Tuning an antibody interface against KaiB

The target is KaiB, a circadian clock protein, here from Planctomycetia.

Target sequence: MGEYTFTLYVAGDGELATRALANFDRLVRSRLPGRCTLTIVDVLRDPAAARRDRVVATPMLVRERPGPVIKILGDLSQDAKALNQLGLDGPAATPAGRAGSQGEDEV

Starting antibody Fv: VH: QVQLQQSGAELVKPGASVKISCKASGYTFTVFSINWVKQRPGKGLEWIGQIDTKDGKTNYNGKFKGKATLTADKSSSTAYMQFSSLTSEDSAVYFCARALIINFSYFSYWGQGTTLTVSS VL: DIQMTQTTSSLSASLGDRVSISCRASQDIDDDLNWYQQKPDGTVKLLIHYADKLRSGVPSRFSGSGFGTDYSLTITNLEQEDIATYFCQQGDELPYTFGAGTKLEIK

This is the structural model for those sequences.
């Protein structure tokens, strides 16, 4: 189990769920390589889990760990907002061997 | 406009190998698993297995272990199923189908099917 | 493996009719039951997932019901385009398994 744990609530496998997963991979997983886990919950299958976490709309990303719990509504399409809410809007974490950046340096 | 476009019909001899392709378009390939299903004439549907297109992990129906090999190529958004040592029992239509992730149990889009005929 | 049984292999009905297609699992599958339509040209479409959740874009004359081991697909106001073979599929455990299908014909 990685040091970050997330749950993504979706309603079926439509376009919103697809975008949320793609954006999670692009924005979050890329900054936490080998350091996070994602559980996907379909609220059509498991409405009790949705009620427990007070899921009011889908898609919704929940950072379970580290505390405090953070909930982000929508498909994560607003990059800066999502990264700020998760505390990931600084320089990309340095994986073994390389510092990353959110964009490329220009000449 | 999600599409799964499968390769064309195959006519092969017993003992041969074949590789069927399933090219995805209209969605982000790596967020969906690809499942493969066999349909023999007058028979029901049999699930062959699935592949996680992100990391290549597979689950196989035990009936097809050693017979089918599932792979995926992220760069071309294409999944493949290869059969070896073909017999007449392998003559069927083969479908690819997607599910959101490897643990989602329903297949929201299907390819058009690929007819495989193994004839001596 | 979980056996899925559709005891009716073919069903003949008239336009405008209401028909029901039954599907039984060899064990409780916790509503993880999906319905597919295969048209005469071989194309396959998902109609219903999780026993009673109608897929977006599927006509409301299709509905699913059941629990435990016993499930059914109901079609009301039968139309010419409903000529197809209908398959149930359990997703509760691997390997996923399908019923043998029920062919619907219009007289």
């Amino acid at each position: 189990m990685g040091e970050y744990t997330f749950t993504l609530y979706v309603a079926g496998d439509g376009e919103l769920a697809t975008r949320a997963l793609a954006n999670f991979d692009r924005l979050v997983r890329s900054r936490l390589p080998g350091r996070c886990t994602l559980t996907i919950v379909d609220v059509l299958r498991d409405p009790a889990a949705a009620r427990r976490d007070r899921v009011v709309a889908t898609p919704m990303l929940v950072r379970e760990r580290p505390g405090p719990v953070i909930k982000i509504l929508g498909d994560l399409s607003q990059d800066a907002k999502a990264l700020n809410q998760l505390g990931l809007d600084g320089p990309a974490a340095t994986p073994a061997g390389r510092a990353g950046s959110q964009g490329e340096d220009e000449v | 406009q999600v599409q799964l476009q499968q390769s064309g019909a195959e006519l092969v001899k017993p003992g041969a190998s074949v590789k069927i392709s399933c090219k995805a378009s209209g969605y982000t390939f790596t967020v969906f698993s690809i499942n493969w299903v066999k349909q023999r004439p007058g028979k029901g549907l049999e699930w062959i297995g699935q592949i996680d297109t992100k990391d290549g992990k597979t689950n196989y129906n035990g009936k097809f272990k050693g017979k089918a090999t599932l792979t995926a190529d992220k760069s071309s958004s294409t999944a493949y199923m290869q059969f070896s040592s073909l017999t007449s029992e392998d003559s069927a239509v083969y479908f690819c189908a997607r599910a959101l992730i490897i643990n989602f149990s329903y297949f929201s889009y299907w390819g058009q099917g690929t007819t495989l005929t193994v004839s001596s | 493996d979980i056996q899925m049984t559709q005891t009716t292999s073919s069903l003949s009905a008239s336009l405008g009719d209401r028909v029901s297609i039954s599907c039984r699992a060899s064990q409780d599958i916790d509503d993880d039951l999906n319905w597919y339509q295969q048209k005469p040209d071989g194309t396959v479409k998902l109609l219903i997932h999780y026993a009673d959740k109608l897929r977006s874009g599927v006509p409301s004359r299709f509905s699913g019901s059941g629990f435990g081991t016993d499930y059914s697909l109901t079609i009301t106001n039968l139309e010419q385009e409903d000529i197809a073979t209908y398959f149930c599929q359990q997703g509760d455990e691997l390997p996923y398994t399908f019923g043998a299908g029920t062919k619907l014909e219009i007289k």

Numbering runs sequentially along each chain. Nothing here is measured: the structures are predicted, and each change in binding reflects how the prediction model scores that variant's interface.

The starting design spans a helix, a strand and nearby loops of KaiB. Heavy-chain T28, V31 and F32 in CDR-H1 lie along the helix carrying the target's T18, L21 and A22, while heavy-chain K54 in CDR-H2 pairs with its D25. CDR-H3 reaches across the target's D13, L21, I40 and D42. Light-chain D30, D32, Y50 and K53 gather around the target's D42, L44 and R45. Each mutant is compared with its parent, the best design so far.

1. The first mutant combines heavy-chain V31L and Y106K. V31 rests against the target's T18, L21 and A22, while Y106 in CDR-H3 touches its D13 and hydrogen-bonds to D42. The pair is predicted to bind far more weakly, and the model finds no reliable pose. Lysine might seem suited to two aspartates, but it may be a poor replacement for a rigid ring, though neither substitution is tested alone.

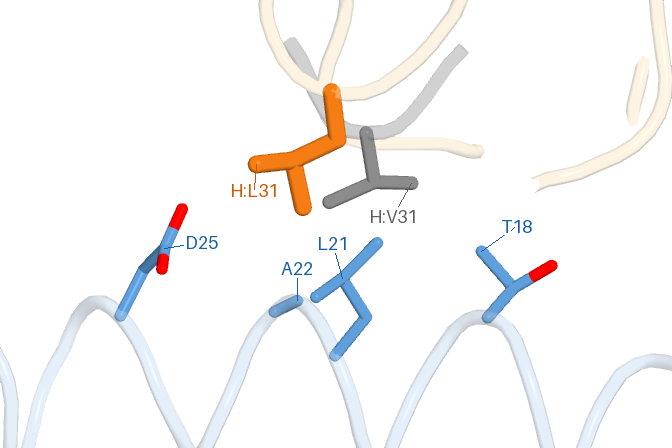
Heavy-chain V31L beside the target's T18, L21 and A22, with the old side chain gray, the new one orange and target residues blue. Each close-up shows one of several predicted models, with close polar atoms joined by dashes; the text counts only contacts that most of the models share.

2. Heavy-chain K54Q and Y106E come next. K54 forms a salt bridge with the target's D25 but sits near the like-charged R29, and Y106 contacts its D13 and D42. The modelled interaction gets much weaker, with no dependable placement. Glutamine gives up the salt bridge, and glutamate brings negative charge toward two aspartates, so either could contribute.

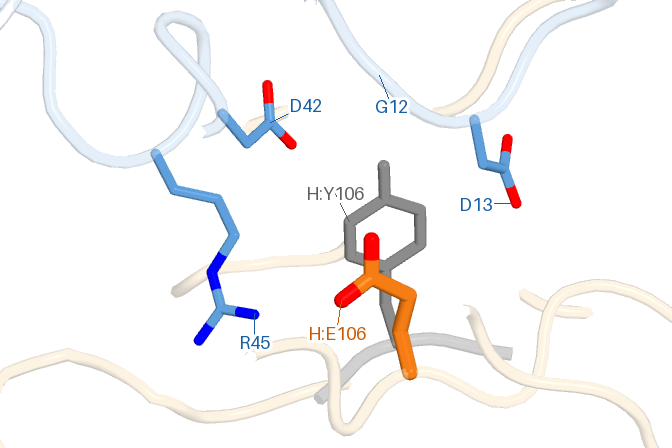
Heavy-chain Y106E with the target's D13, D42 and R45.

3. Heavy-chain I101G and N103D both alter CDR-H3, where I101 leans on the target's I40 and N103 has no consistent contact. This mutant is superior by the score and becomes the parent. G101 only grazes the target's I40, and D103 now lies against it. Heavy-chain F104 trades I40 for the target's V10 and G12, and heavy-chain K54 gains contact with R29. Glycine's flexibility may let the loop reseat, although the two substitutions cannot be separated.

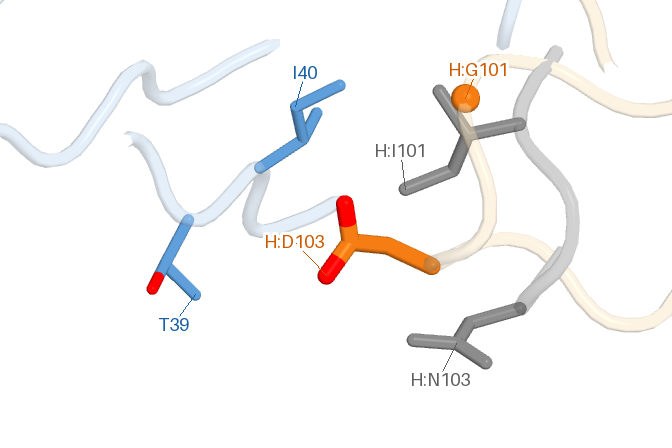
Heavy-chain I101G and N103D near the target's T39 and I40.

4. Heavy-chain D103E lengthens the acid lying against the target's I40, and light-chain D30N neutralizes a CDR-L1 residue that now only brushes its R45. Predicted binding is essentially unchanged, and the parent stays. E103 keeps the I40 contact, while N30 has no regular partner. Position 103 appears to accept either acid, and the light-chain charge seems to matter little here.

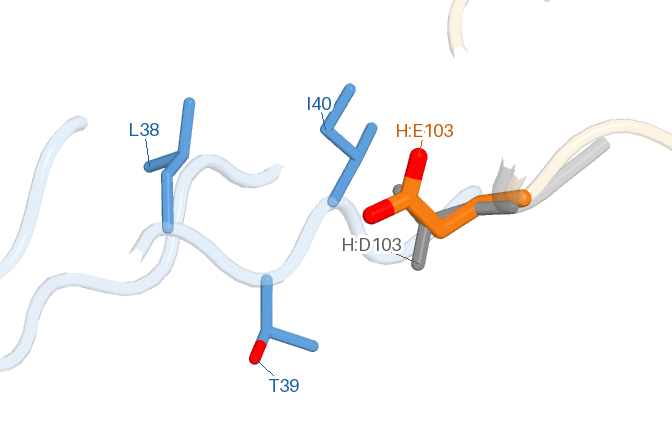
Heavy-chain D103E alongside the target's L38, T39 and I40.

5. Heavy-chain F32R replaces the ring covering the target's D13 and T18, and heavy-chain D103I replaces the acid beside its I40. Together they are expected to reduce affinity sharply, and the model cannot settle on a pose. Arginine could in principle pair with the target's D13, but it may fit poorly in the ring's space. Losing the polar group at 103 is another possible cause.

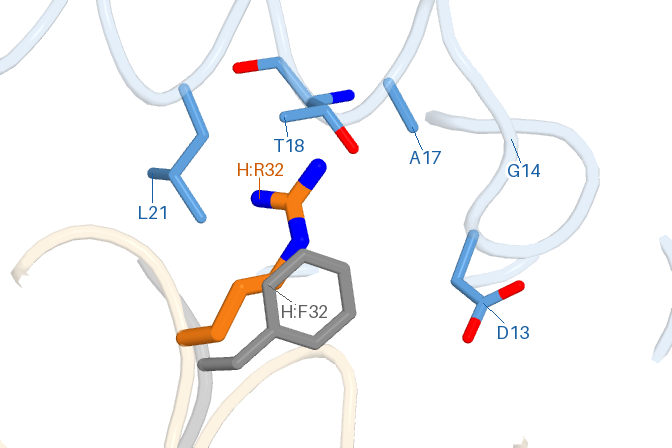
Heavy-chain F32R, overlaid on the parent's pose, with the target's D13, T18 and L21.

6. Two tyrosines enter through heavy-chain V31Y and D103Y. V31 sits against the target's T18, L21 and A22, and D103 against its I40. The mutant is far inferior by the score, and the pose shifts. Y31 reaches the target's L21, D25 and L38 and hydrogen-bonds to D25 and R29, but Y103 finds no lasting contact and heavy-chain K54 loses its salt bridge. The extra bulk probably displaces the antibody, at a cost the new hydrogen bonds do not repay.

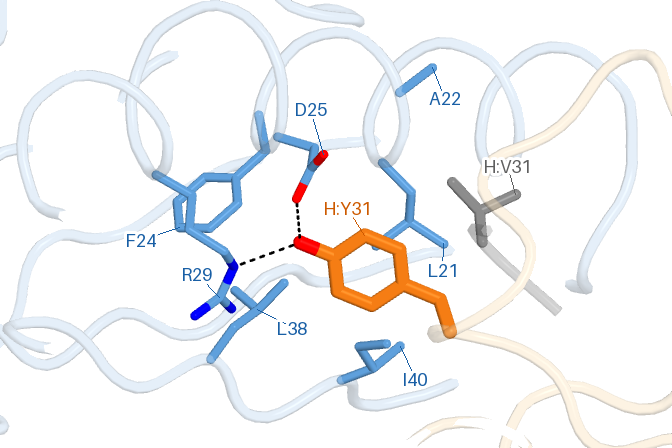
Heavy-chain V31Y among the target's L21, D25, R29 and L38.

7. This mutant pairs heavy-chain F32N with light-chain D30Y. F32 covers the target's D13 and T18, whereas D30 is at the fringe of its R45. The substitutions are predicted to destabilize the complex severely, leaving no trustworthy pose. Since light-chain D30 contributes little contact, losing the heavy-chain ring is a likely cause, though the added tyrosine could also interfere.

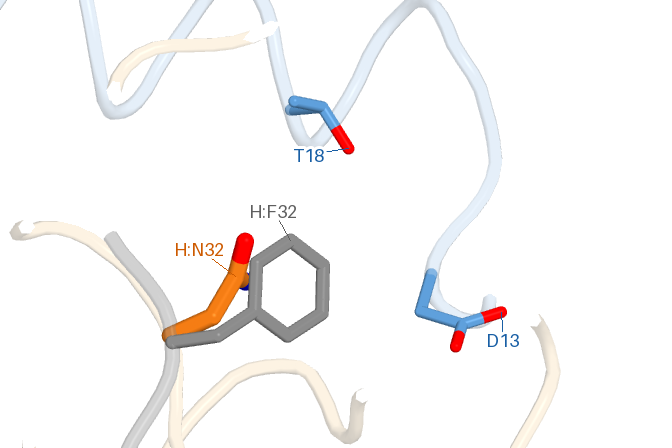
Heavy-chain F32N next to the target's D13 and T18.

8. Heavy-chain F32R returns, this time with light-chain Y50H. F32 contacts the target's D13 and T18, and Y50 in CDR-L2 hydrogen-bonds to its D42 while lying against R45. Predicted binding is much weaker, and the placement is uncertain. Histidine's shorter reach may miss the target's D42. Three different mutants have now lost heavy-chain F32 and fared badly, which suggests that its ring matters.

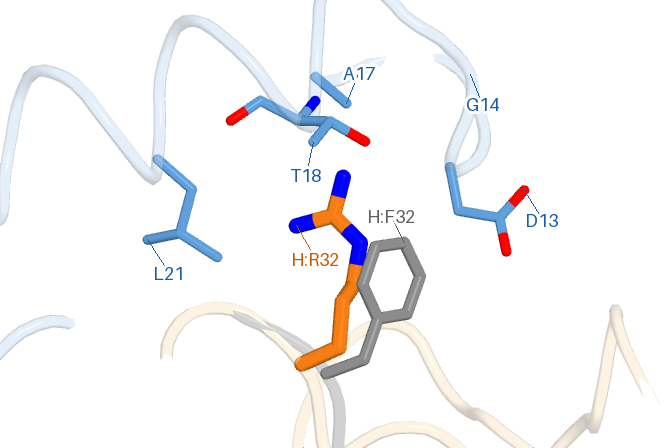
Heavy-chain F32R on the parent's pose, shown with the target's D13, A17 and T18.

9. Heavy-chain K54Y and L100F introduce two rings. K54 lies between the target's D25 and R29, attracted to one and repelled by the other, while L100 in CDR-H3 touches its D13, L21 and I40. The mutant is predicted to bind more tightly, and both substitutions are kept. F100 retains those contacts and adds the target's V10, A17 and T18, apparently filling a largely nonpolar hollow between helix and strand. Y54 still meets D25 and R29, giving up the salt bridge but also the repulsion. Either could account for the gain.

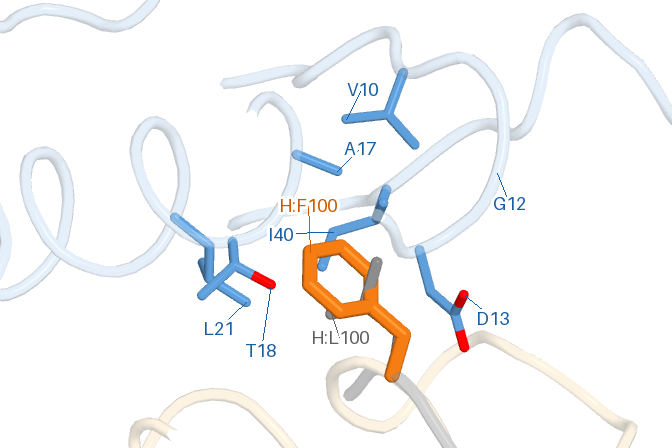
Heavy-chain L100F surrounded by the target's V10, D13, A17, T18, L21 and I40.

10. Heavy-chain Y106V and light-chain Y50Q each remove a tyrosine. Y106 now only skims the target's G12, D13 and D42, while Y50 hydrogen-bonds to its D42 and touches R45. The modelled interaction becomes far weaker, with no clear binding orientation. Losing both rings near the target's D42 is a plausible explanation. Despite its faint contacts, heavy-chain Y106 may also help support CDR-H3.

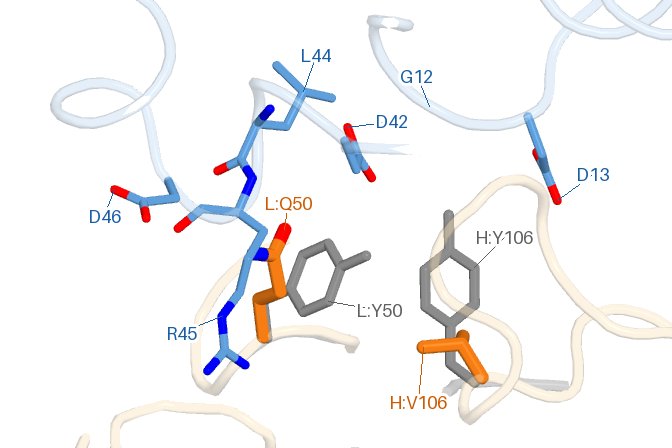
Light-chain Y50Q and heavy-chain Y106V, overlaid on the parent's pose, near the target's D13, D42 and R45.

11. Heavy-chain T28N, V31W and Y54S all face the helix. T28 grazes the target's T18 and A22, V31 contacts its L21 and A22, and Y54 covers D25 and R29. A large drop in affinity is expected, and no convincing pose emerges. Tryptophan may be too bulky at 31, as tyrosine seemed to be, while serine gives up most of the surface at 54.

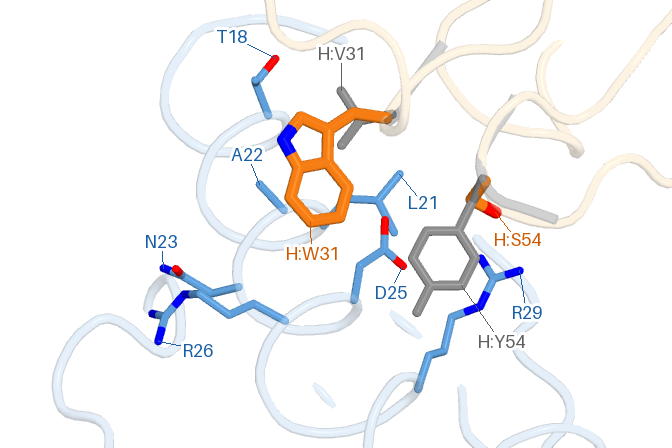
Heavy-chain V31W and Y54S, placed on the parent's pose, with the target's L21, A22, D25 and R29.

12. Heavy-chain F100V and G101D change neighbors in CDR-H3. F100 occupies the hollow lined by the target's V10, A17, L21 and I40, and G101 just reaches its L21 and I40. By the score, this mutant is far inferior, and its pose is unresolved. Valine probably underfills the hollow, while aspartate puts charge beside nonpolar residues and removes glycine's flexibility.

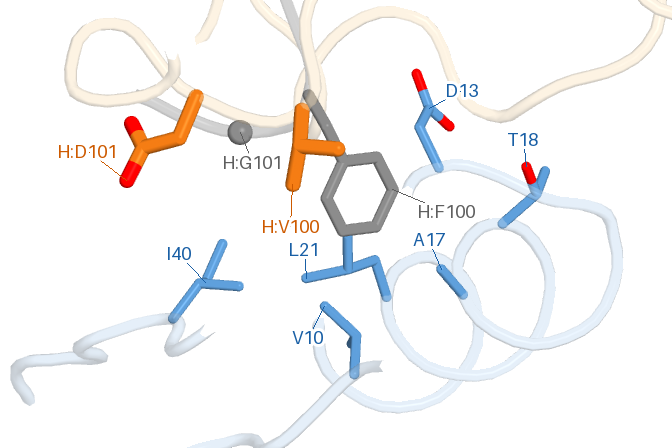
Heavy-chain F100V and G101D facing the target's V10, L21 and I40.

13. Light-chain D32Q and Y50K alter the contacts around the target's R45. D32 forms a salt bridge with it, and Y50 lies against it while hydrogen-bonding to the target's D42. The mutant is predicted to bind more weakly. Q32 hydrogen-bonds to R45 and K50 to its backbone, and heavy-chain Y54 gains a bond to the backbone of the target's S30. These apparently cannot make up for the lost salt bridge and D42 contact.

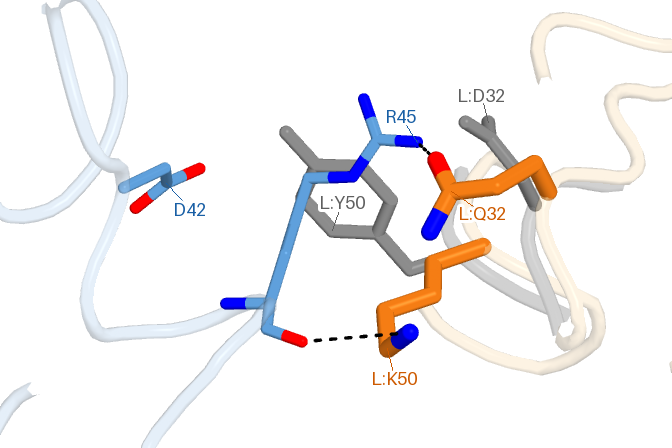
Light-chain D32Q and Y50K with the target's D42 and R45.

14. Heavy-chain F32Y and F100M join light-chain Y50R. F32 touches the target's D13, F100 fills the hollow beside its L21, and Y50 contacts D42 and R45. The combination is predicted to destabilize the complex greatly, and the model offers no firm pose. Methionine lacks the ring's broad face, and arginine brings positive charge near the target's R45. The effect of the added hydroxyl at 32 cannot be picked out.

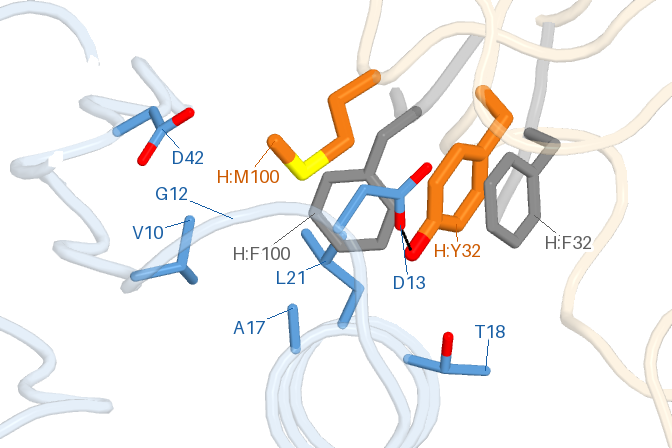
Heavy-chain F32Y and F100M near the target's D13, T18 and L21.

15. Heavy-chain V31L reappears, with heavy-chain I102F and S105N. V31 touches the target's L21 and A22, while the two CDR-H3 residues have no regular target contact. The modelled interaction gets stronger, and all three carry forward. L31 also reaches the target's T18, N105 brushes R45, and F102 makes no consistent contact. Heavy-chain F32 moves from the target's D13 to T18, D103 adds T39, and F104 regains I40. Leucine may fit the helix better, or the loop may be subtly reshaped. Leucine's acceptance here also points to Y106K as the likelier problem in the first mutant, although the parent differs.

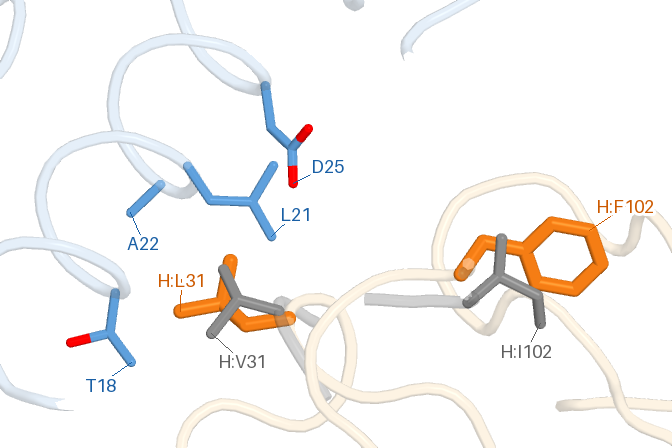
Heavy-chain V31L and I102F, with the target's T18, L21 and A22.

16. Heavy-chain T28I and light-chain R55Q change residues that have no persistent target contact in this parent. Expected affinity stays about the same, and neither is kept. The replacements make no steady contacts either, which probably explains why they matter so little.

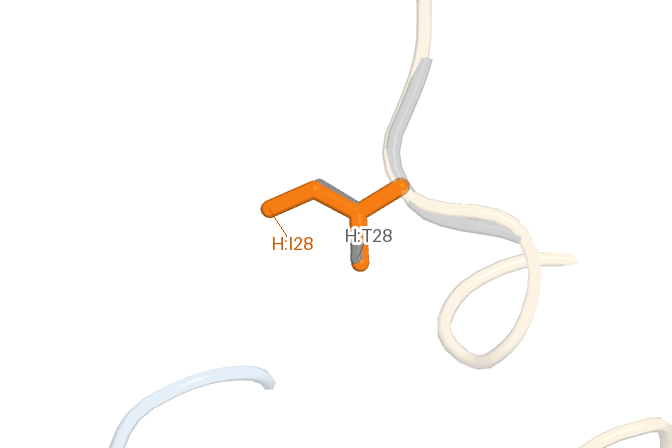
Heavy-chain T28I, with no target residue close enough to be drawn.

17. Heavy-chain L31I rearranges the side chain against the target's T18, L21 and A22. Light-chain Y50F removes the hydroxyl that bonds to its D42. The pair is expected to reduce affinity. I31 keeps the same helix contacts, and F50 still meets the target's L44 and R45 but loses D42. The missing hydrogen bond is the clearest explanation, though isoleucine's different branching may contribute.

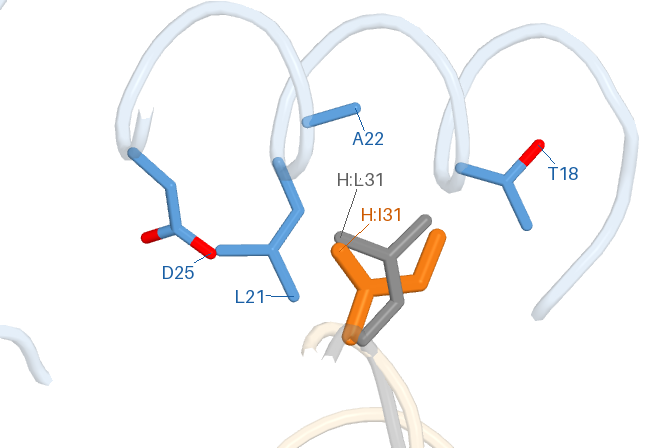
Heavy-chain L31I against the target's T18, L21 and A22.

18. Heavy-chain T30N, D103H and F104R are combined. T30 grazes the target's D25, and D103 lies along its T39 and I40, hydrogen-bonding to the I40 backbone. F104 covers the target's V10, G12, D13, I40 and D42. Much weaker binding is predicted, with no reliable pose. Histidine may disrupt the backbone bond, and arginine probably suits the partly nonpolar patch poorly despite the nearby acids.

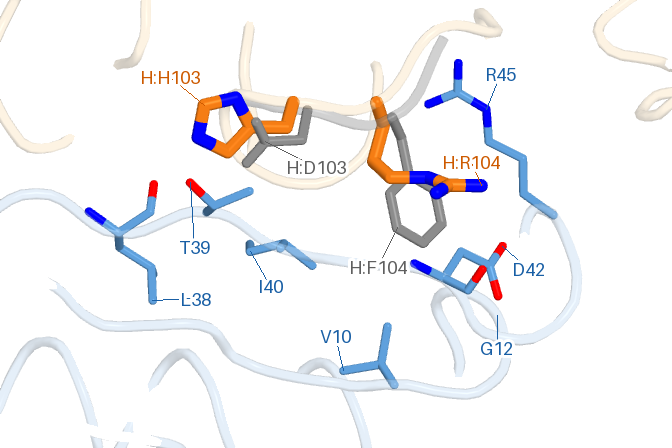
Heavy-chain D103H and F104R, overlaid on the parent's pose, beside the target's V10, T39, I40 and D42.

The best design overall is mutant 15, which is predicted to bind far more tightly than the start and has a confidently modelled interface. It carries heavy-chain V31L, K54Y, L100F, I101G, I102F, N103D and S105N, with the light chain unchanged.

Final design: VH: QVQLQQSGAELVKPGASVKISCKASGYTFTLFSINWVKQRPGKGLEWIGQIDTYDGKTNYNGKFKGKATLTADKSSSTAYMQFSSLTSEDSAVYFCARAFGFDFNYFSYWGQGTTLTVSS VL: DIQMTQTTSSLSASLGDRVSISCRASQDIDDDLNWYQQKPDGTVKLLIHYADKLRSGVPSRFSGSGFGTDYSLTITNLEQEDIATYFCQQGDELPYTFGAGTKLEIK

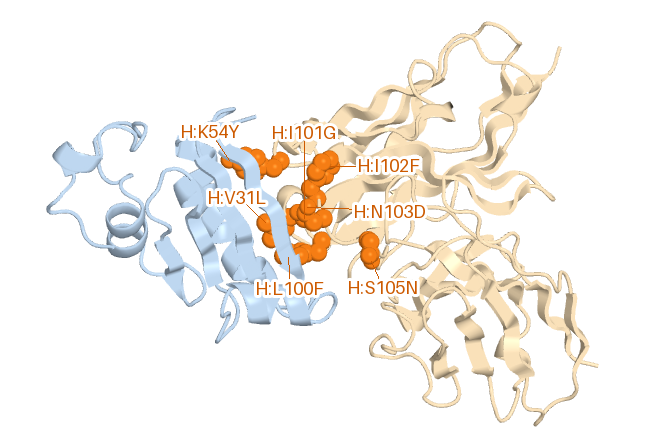
The whole final complex, with the target pale blue, the antibody pale orange and side chains that differ from the start as orange spheres.

So what does KaiB want from a binder? Substitutions were tested in groups, so individual preferences are inferences. At the center, the predictions favor phenylalanines at heavy-chain 100 and 104, covering the target's V10, L21, I40 and their neighbors. They go with glycine at heavy-chain 101 and an acid at 103, where aspartate bonds to the target's I40 backbone.

Along the helix, the predictions favor a medium aliphatic residue such as leucine at heavy-chain 31, phenylalanine at 32 against the target's T18, and tyrosine at 54 across its D25 and R29. Heavy-chain D52 adds a salt bridge to R29. On the other side, they favor light-chain D32 paired with the target's R45, and light-chain Y50 with its hydroxyl on D42.

The predictions argue against large rings at heavy-chain 31, a small side chain at heavy-chain 100, and any of the tested replacements for heavy-chain Y106 or light-chain Y50. Above all, they disfavor trading an interface ring for a charged side chain, even where an opposite charge on the target lies close by.